# Mutating a minibinder against UPF0102 protein LUCI_0840

The target is UPF0102 protein LUCI_0840, from Bacillota.

Target sequence: MNRSALGDVGEAAAAQFLSDAGYRILQRKYRTKTGEIDIIALDKRVLVFIEVKARRSTRYGTPSEAVDYYKQRKIINTALCYLNQTHNPQAEIRFDVVEVYLDPFNKGKCNHIINAFGD

Starting binder sequence: MSRRRYSPTPAMAEQLRALGIDPESYSPSLLSAVLRNAKQRGPRPGRTVEDEAVEILREAAAQV

Folding the sequences together gives this model.
């Protein structure tokens, strides 16, 4: 399984996890010329932009990595484009990370980090 | 202070209007995210965090 396939499986797992938690999935793989957002979802009235980090880690104790400054900026720019394109710049927003740990035999286990950056 | 709402400063609002961007069109949560990101990098010499935040908004507007 290459990196693209791992990311797709992880994204699907994250989308299912969020849906089970009561989020409404609005769009996946939203792309602009300079960036992309893995999942856009609605948590009640909050528009949530989600970065998915998928891994096949079997290594105990591997620490999660924060979204670096440049990735954060790309996600923020892409979210701004989405808000402008959908004519919804007044939306209350949030930026989350979902870490997905994929087991060869089971669905991915998700760690949802709410307000991972922004505020 | 328990207030989490962020509004553009008068200077930031003026810069946004000059770019054709209504400074009150964006939610406080979005403005806060933009400003935090600008602050995390640190402003270039002779610029403020607000100047960098406006640059982020300008760049996004130019793509649309």
């Amino acid at each position: 399984m290459n990196r693209s396939a791992l990311g797709d499986v992880g994204e699907a797992a994250a989308a299912q996890f969020l849906s089970d938690a009561g989020y409404r999935i609005l769009q996946r793989k939203y792309r602009t010329k300079t960036g992309e957002i893995d999942i856009i979802a609605l948590d009640k009235r909050v528009l949530v932009f989600i970065e998915v980090k998928a891994r096949r880690s079997t290594r105990y104790g591997t620490p999660s990595e924060a979204v670096d400054y440049y990735k954060q900026r790309k996600i923020i720019n892409t979210a701004l484009c989405y808000l402008n394109q959908t004519h919804n710049p007044q939306a209350e927003i949030r930026f989350d990370v979902v870490e997905v740990y994929l087991d060869p035999f089971n669905k991915g286990k998700c760690n949802h980090i709410i307000n991972a950056f922004g505020d | 202070m328990s207030r989490r709402r962020y509004s553009p400063t008068p200077a930031m609002a003026e810069q946004l209007r000059a770019l054709g961007i209504d400074p009150e069109s964006y939610s406080p949560s979005l403005l806060s995210a933009v400003l935090r990101n600008a602050k995390q990098r640190g402003p270039r010499p002779g610029r403020t965090v607000e100047d960098e935040a406006v640059e982020i908004l300008r760049e996004a507007a130019a793509q649309v």

All structures and outcomes here come from computation, and none has been measured.

1. Q: Should the Ser29Asp, Ala33Leu variant bind worse than the starting design, our first baseline? A: Yes, it is predicted to bind far worse. Binder Ser29 hydrogen-bonds to the backbone of target Ile93, and binder Ala33 sits against target Phe95 and Gly118. The variant cannot be placed reliably. A carboxylate may suit the first site poorly, or leucine may crowd the second.

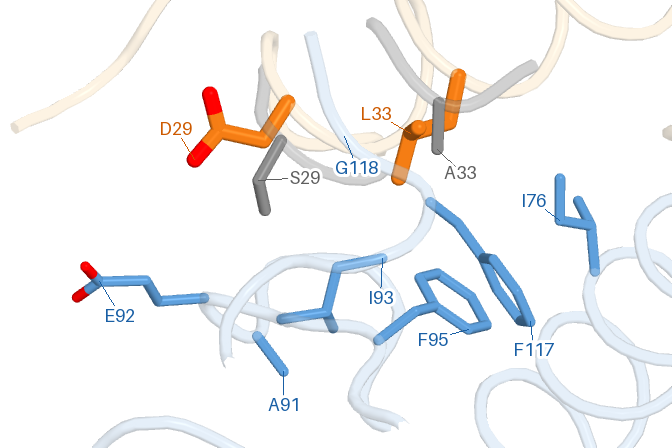
Ser29Asp and Ala33Leu near target Ile93, Phe95 and Gly118, with old side chains gray, new ones orange and target residues blue. Dashes in these pictures mark polar contacts in a single prediction; only those that persist from model to model count as bonds in the text.

2. Q: How do Tyr26Leu and Gln63Glu affect the favourability of binding? A: Predicted favourability goes down. In the baseline, loop residue Tyr26 rests on target Leu80, and Gln63 in helix 3 hydrogen-bonds to target Thr34. No dependable structure emerges for the variant, so the cause stays open.

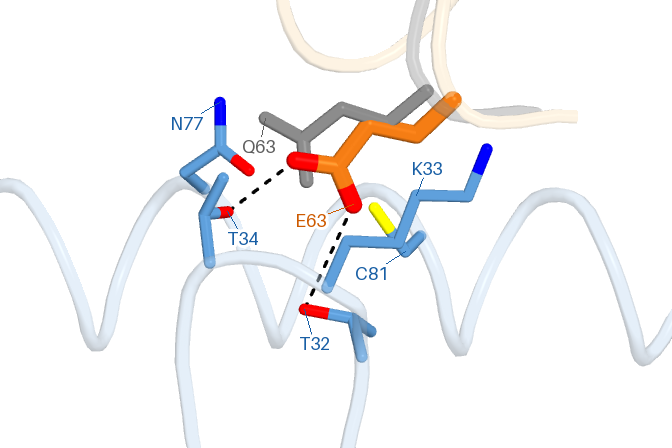
Gln63Glu near target Thr34 and Cys81.

3. Q: Would Ser29Val with Ser32Tyr be expected to raise or lower binding? A: Lower it, most likely by a lot. Valine lacks the hydroxyl that binder Ser29 can offer the backbone of target Ile93, while binder Ser32 only grazes target Gly118 and Asp119. The new arrangement is uncertain, but a lost hydrogen bond or added bulk could be responsible.

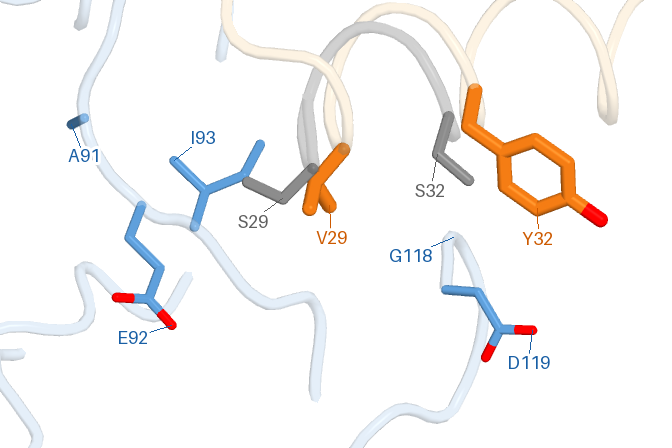
Ser29Val and Ser32Tyr near target Ile93, Gly118 and Asp119.

4. Q: Is it true, as a colleague thinks, that the Ser29Leu, Leu30Met variant binds more poorly? A: Yes, according to the prediction. Binder Leu30, in helix 2, lies on a hydrophobic patch of target Leu80, Leu83 and Ile93. Methionine keeps that character, so suspicion falls again on losing Ser29, though neither mutation is isolated and the new contacts are unresolved.

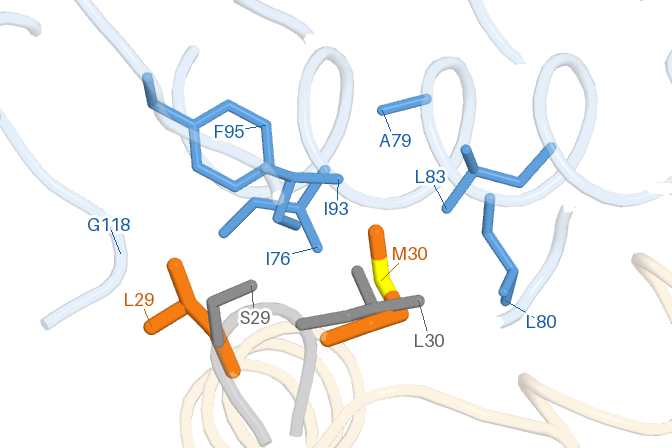
Ser29Leu and Leu30Met near target Leu80, Leu83 and Ile93.

5. Q: What is the predicted effect of Leu30Lys and Glu55Lys on binding? A: Negative. Binder Glu55 only brushes target Arg73, but lysine there would bring like charges together. Binder Lys30 would put a charge on the target's hydrophobic patch. Either could hurt, and there is no trustworthy model to decide.

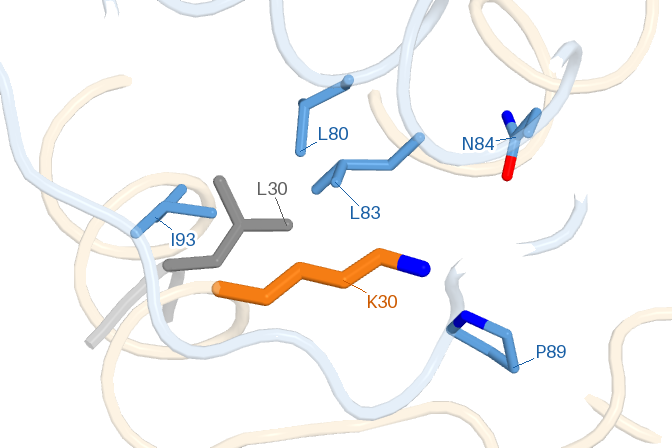
Leu30Lys near target Leu80, Leu83 and Ile93.

6. Q: True or false: Asn37Glu with Ala60Tyr weakens binding. A: True, predicted binding becomes much weaker. Binder Asn37 nestles among target Tyr69, Arg73 and Ile76, and binder Ala60 meets target Leu80. The variant finds no clear binding position, perhaps because the glutamate would be partly buried or the tyrosine does not fit.

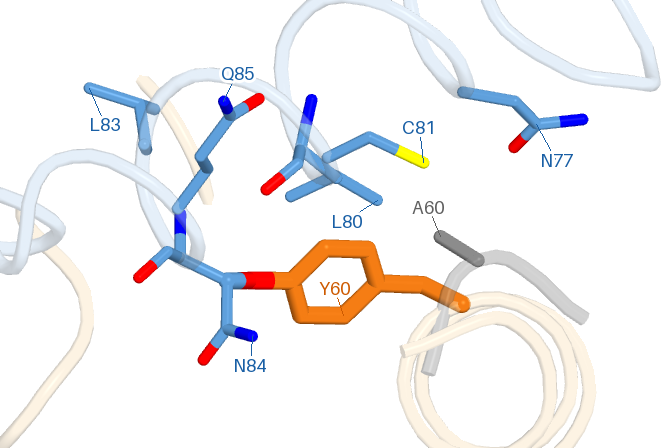
Ala60Tyr near target Asn77, Leu80 and Cys81.

7. Q: Should the Tyr26Thr, Asn37His variant bind worse than the baseline? A: No, it is predicted to bind about the same, and the baseline stays. Binder His37 keeps the asparagine's neighbours and adds a hydrogen bond to target Gln72. Binder Thr26 gives up target Leu80 and only skims Pro89. Gains and losses may cancel.

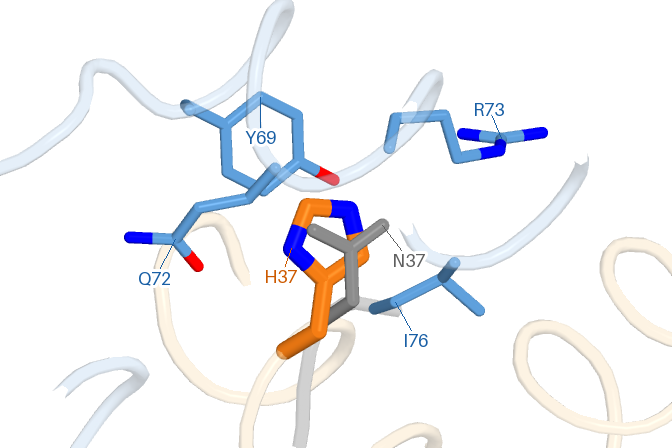
Asn37His near target Tyr69, Gln72, Arg73 and Ile76.

8. Q: What do Ala60Lys and Gln63Asn do to the favourability of binding? A: It is computed to fall. Binder Lys60 still touches target Leu80, but binder Tyr26 no longer does, and the shorter Asn63 loses the hydrogen bond to target Thr34. The thinner contact may explain the drop, without singling out either mutation.

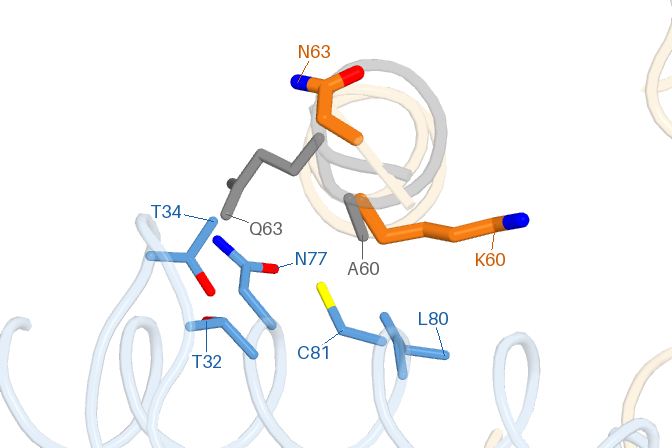
Ala60Lys and Gln63Asn near target Thr34 and Leu80.

9. Q: Would Asn37Gln with Gln63Ala be expected to raise or lower binding? A: Lower it, most likely. Binder Gln37 keeps target Arg73 and hydrogen-bonds to Asn77, but leaves Tyr69 and Ile76. Binder Ala63 loses target Thr34, and binder Ile56 comes off target Arg73. The new bond apparently fails to repay those losses.

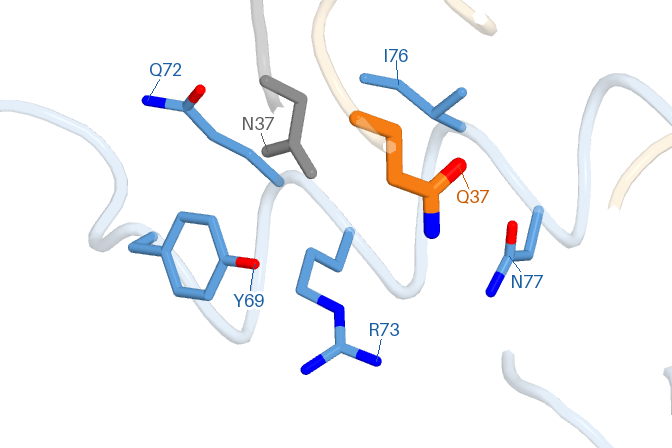
Asn37Gln near target Tyr69, Arg73, Ile76 and Asn77.

10. Q: A colleague thinks the Arg41Leu, Gln63Glu variant binds more poorly. Is that so? A: No, it is predicted to bind far more strongly and becomes the baseline. Binder Arg41 touches target Tyr69 but holds its positive charge near target Arg73. Leu41 removes that repulsion and lies against target Tyr69, Tyr70 and Arg73. Binder Asn37 gains hydrogen bonds to target Arg73 and the Tyr69 backbone, although binder Glu59 loses its salt bridge to Arg73. Binder Glu63 trades target Thr34 for Cys81. Leucine seems the likelier cause, but the mutations arrive together.

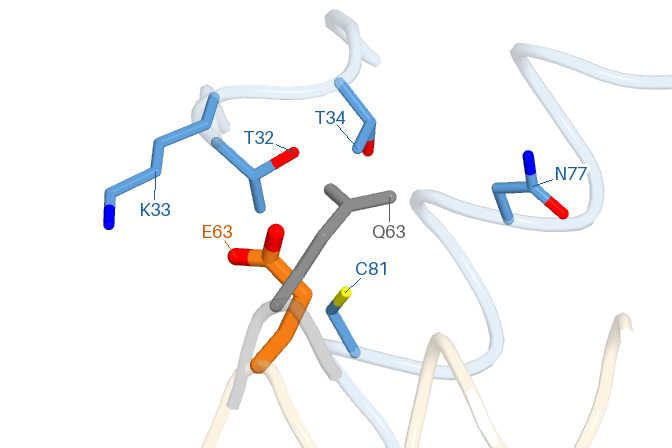
Gln63Glu near target Lys33, Thr34 and Cys81.

11. Q: Briefly, what is the predicted effect of Tyr26Met and Asn37His on binding? A: Strongly negative. In this baseline, Tyr26 leans on target Pro89 and binder Asn37 has its new hydrogen bonds. The variant yields no reliable complex. Histidine is tolerated in variant 7, so either those bonds now make asparagine harder to replace or methionine may be at fault.

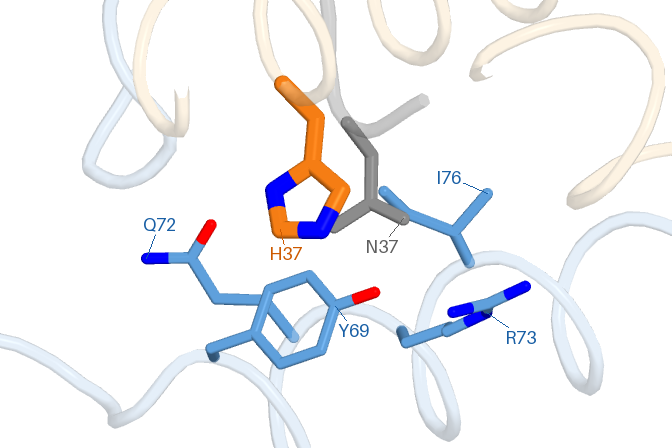
Asn37His near target Tyr69 and Arg73.

12. Q: True or false: Ser29Lys with Leu41Lys weakens binding. A: True, modelled binding is far weaker. Binder Lys29 loses the hydrogen bond to target Ile93. Binder Lys41 keeps target Tyr69 but leaves Tyr70 and Arg73, and binder Asn37 loses its bond to Arg73. Restoring positive charge at position 41 plausibly adds to the cost of losing serine.

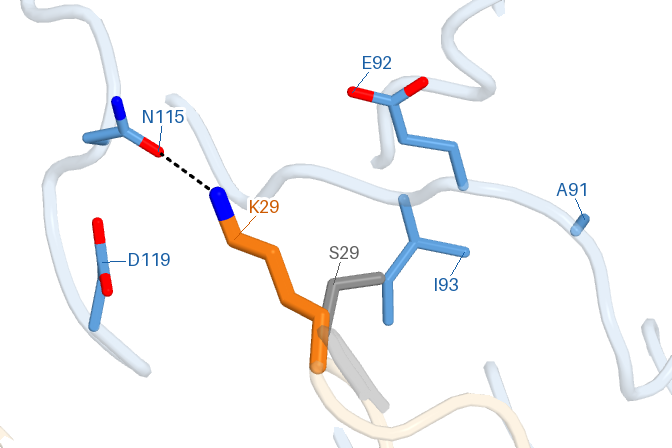
Ser29Lys near target Ile93 and Asp119.

13. Q: Should the Ser27Tyr, Val34Asp variant bind worse than the baseline? A: Yes, far worse by prediction. Binder Ser27 hydrogen-bonds to the backbones of target Pro89 and Ala91, while binder Val34 lies at the edge of target Ile76 and Leu80. The variant's placement is uncertain. Tyrosine may crowd the loop, or aspartate may be costly in nonpolar surroundings.

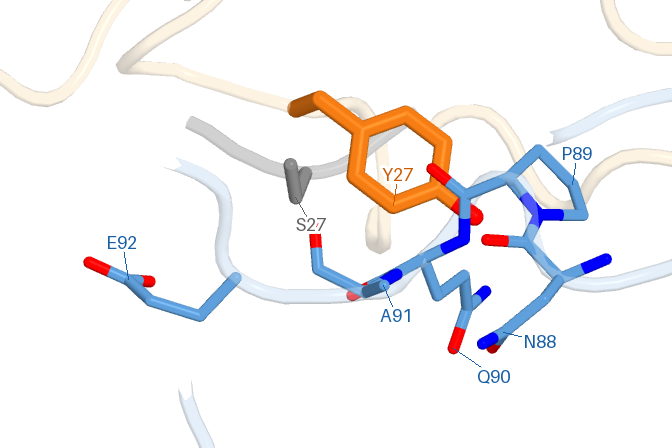
Ser27Tyr, laid onto the earlier design's pose, near target Pro89, Gln90 and Ala91.

14. Q: How do Pro10Glu and Glu14Ile affect the favourability of binding? A: It is predicted to be essentially unaffected, and neither is kept. Both positions lie in binder helix 1 and make no lasting target contact before or after, which probably explains the tolerance.

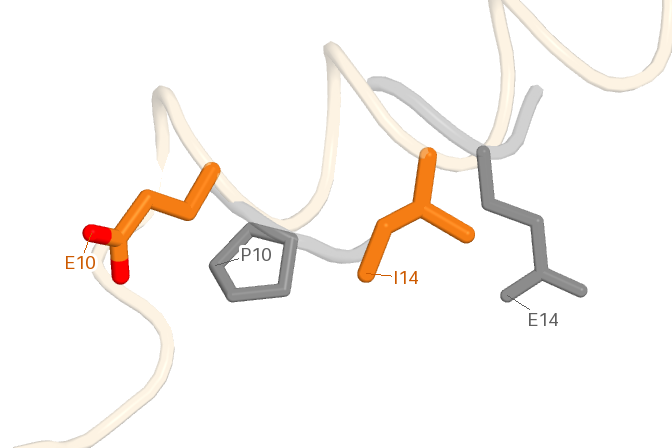
Pro10Glu and Glu14Ile, with the old binder laid onto the new pose.

15. Q: Would Glu24Gly with Ala61Glu be expected to raise or lower binding? A: Neither, most likely, so the baseline stands. Binder position 24 hydrogen-bonds to target Gln90 through its backbone, which glycine also does. Binder position 61 scarcely reaches target Asn84 with either side chain.

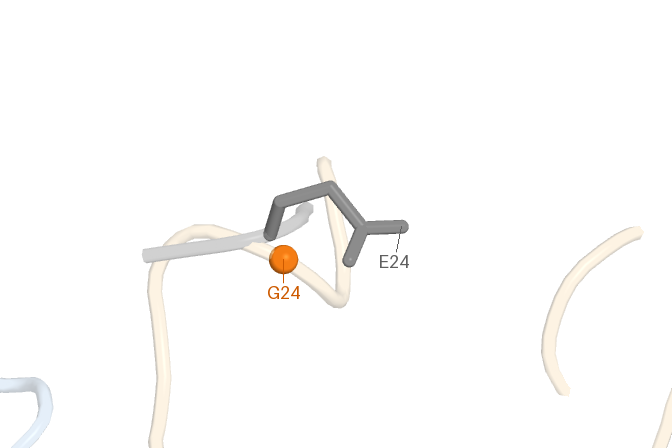
Glu24Gly, with no target residue close enough to be drawn.

16. Q: Does the Leu41Trp, Leu57Ile variant bind more poorly, as a colleague suspects? A: Yes, the predicted loss is large. Binder Trp41 keeps target Tyr69 and Tyr70 but loses Arg73, and binder Ile57 nearly loses the leucine's contact with target Leu80. Both replacements are hydrophobic, which suggests that shape matters at one or both sites.

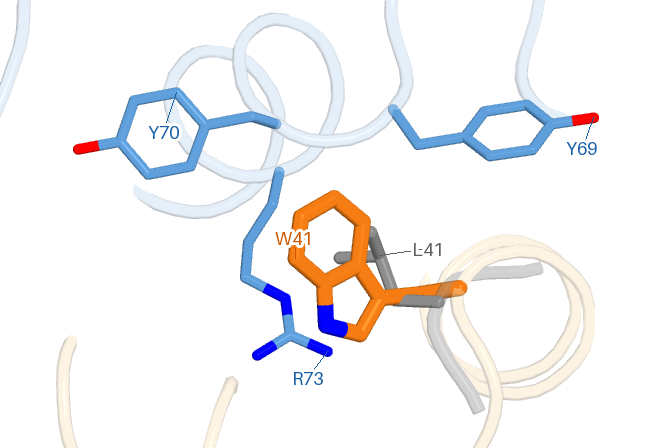
Leu41Trp near target Tyr69, Tyr70 and Arg73.

17. Q: What is the predicted effect of Arg4Asp and Glu63Ala on binding? A: Neutral, and neither is carried forward. Binder position 4 has no steady partner either way. Binder Ala63 gives up most of the contact with target Cys81 at no evident cost, which supports Leu41 as the main source of the gain in variant 10.

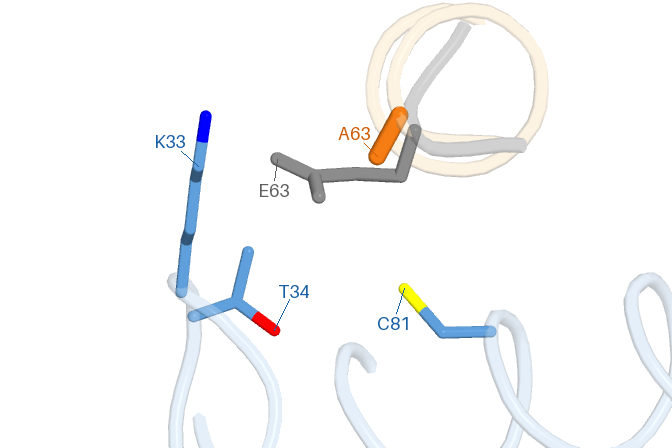
Glu63Ala near target Lys33, Thr34 and Cys81.

18. Q: True or false: Leu30Ala with Ala33Val weakens binding. A: False, predicted binding is stronger, and both mutations are kept. Binder Ala30 retains target Ile93 but releases Leu80 and Leu83. Binder Val33 retains target Phe95 and exchanges Gly118 for Ile76. Binder Gln40 gains a hydrogen bond to target Tyr69, and binder Glu59 regains its salt bridge to target Arg73 as binder Asn37 loses its bond there. Shifting bulk one turn along helix 2 may seat it better, though neither mutation is tested alone.

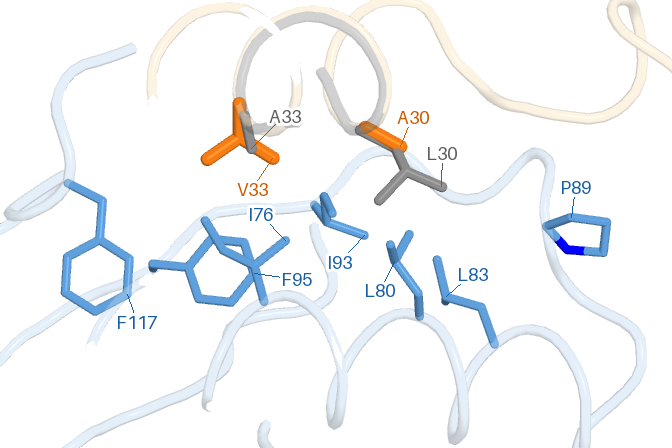
Leu30Ala and Ala33Val near target Ile76, Leu80, Ile93 and Phe95.

The best design carries Leu30Ala, Ala33Val, Arg41Leu and Gln63Glu, and is predicted to bind far better than the start, with a confidently modelled interface.

Final binder sequence: MSRRRYSPTPAMAEQLRALGIDPESYSPSALSVVLRNAKQLGPRPGRTVEDEAVEILREAAAEV

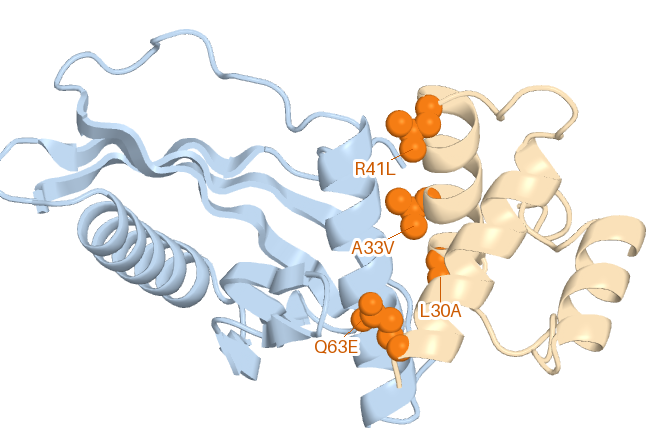
The final complex, with the target pale blue, the binder pale orange and the side chains that differ from the start as orange spheres.

The predictions favour a binder whose helix 2 presents modest nonpolar side chains: Leu41 against target Tyr69, Tyr70 and Arg73, and the Ala30 and Val33 pair against target Ile93, Ile76 and Phe95. They also favour keeping small polar residues that bond to the target's backbone, namely binder Ser27, Ser29 and Asn37. Binder Tyr26, Leu57 and Ala60 cover target Leu80, while binder Glu59 pairs with target Arg73. Binder positions 4, 10, 14, 24 and 61 appear tolerant, as does 63 once Leu41 is present.

Because mutations come in pairs, the cautions are inferences. The predictions disfavour replacing binder Ser29, positive charge at 30 or 41, acidic residues at 34 or 37, isoleucine at 57, and oversized side chains at 27, 33, 41 or 60.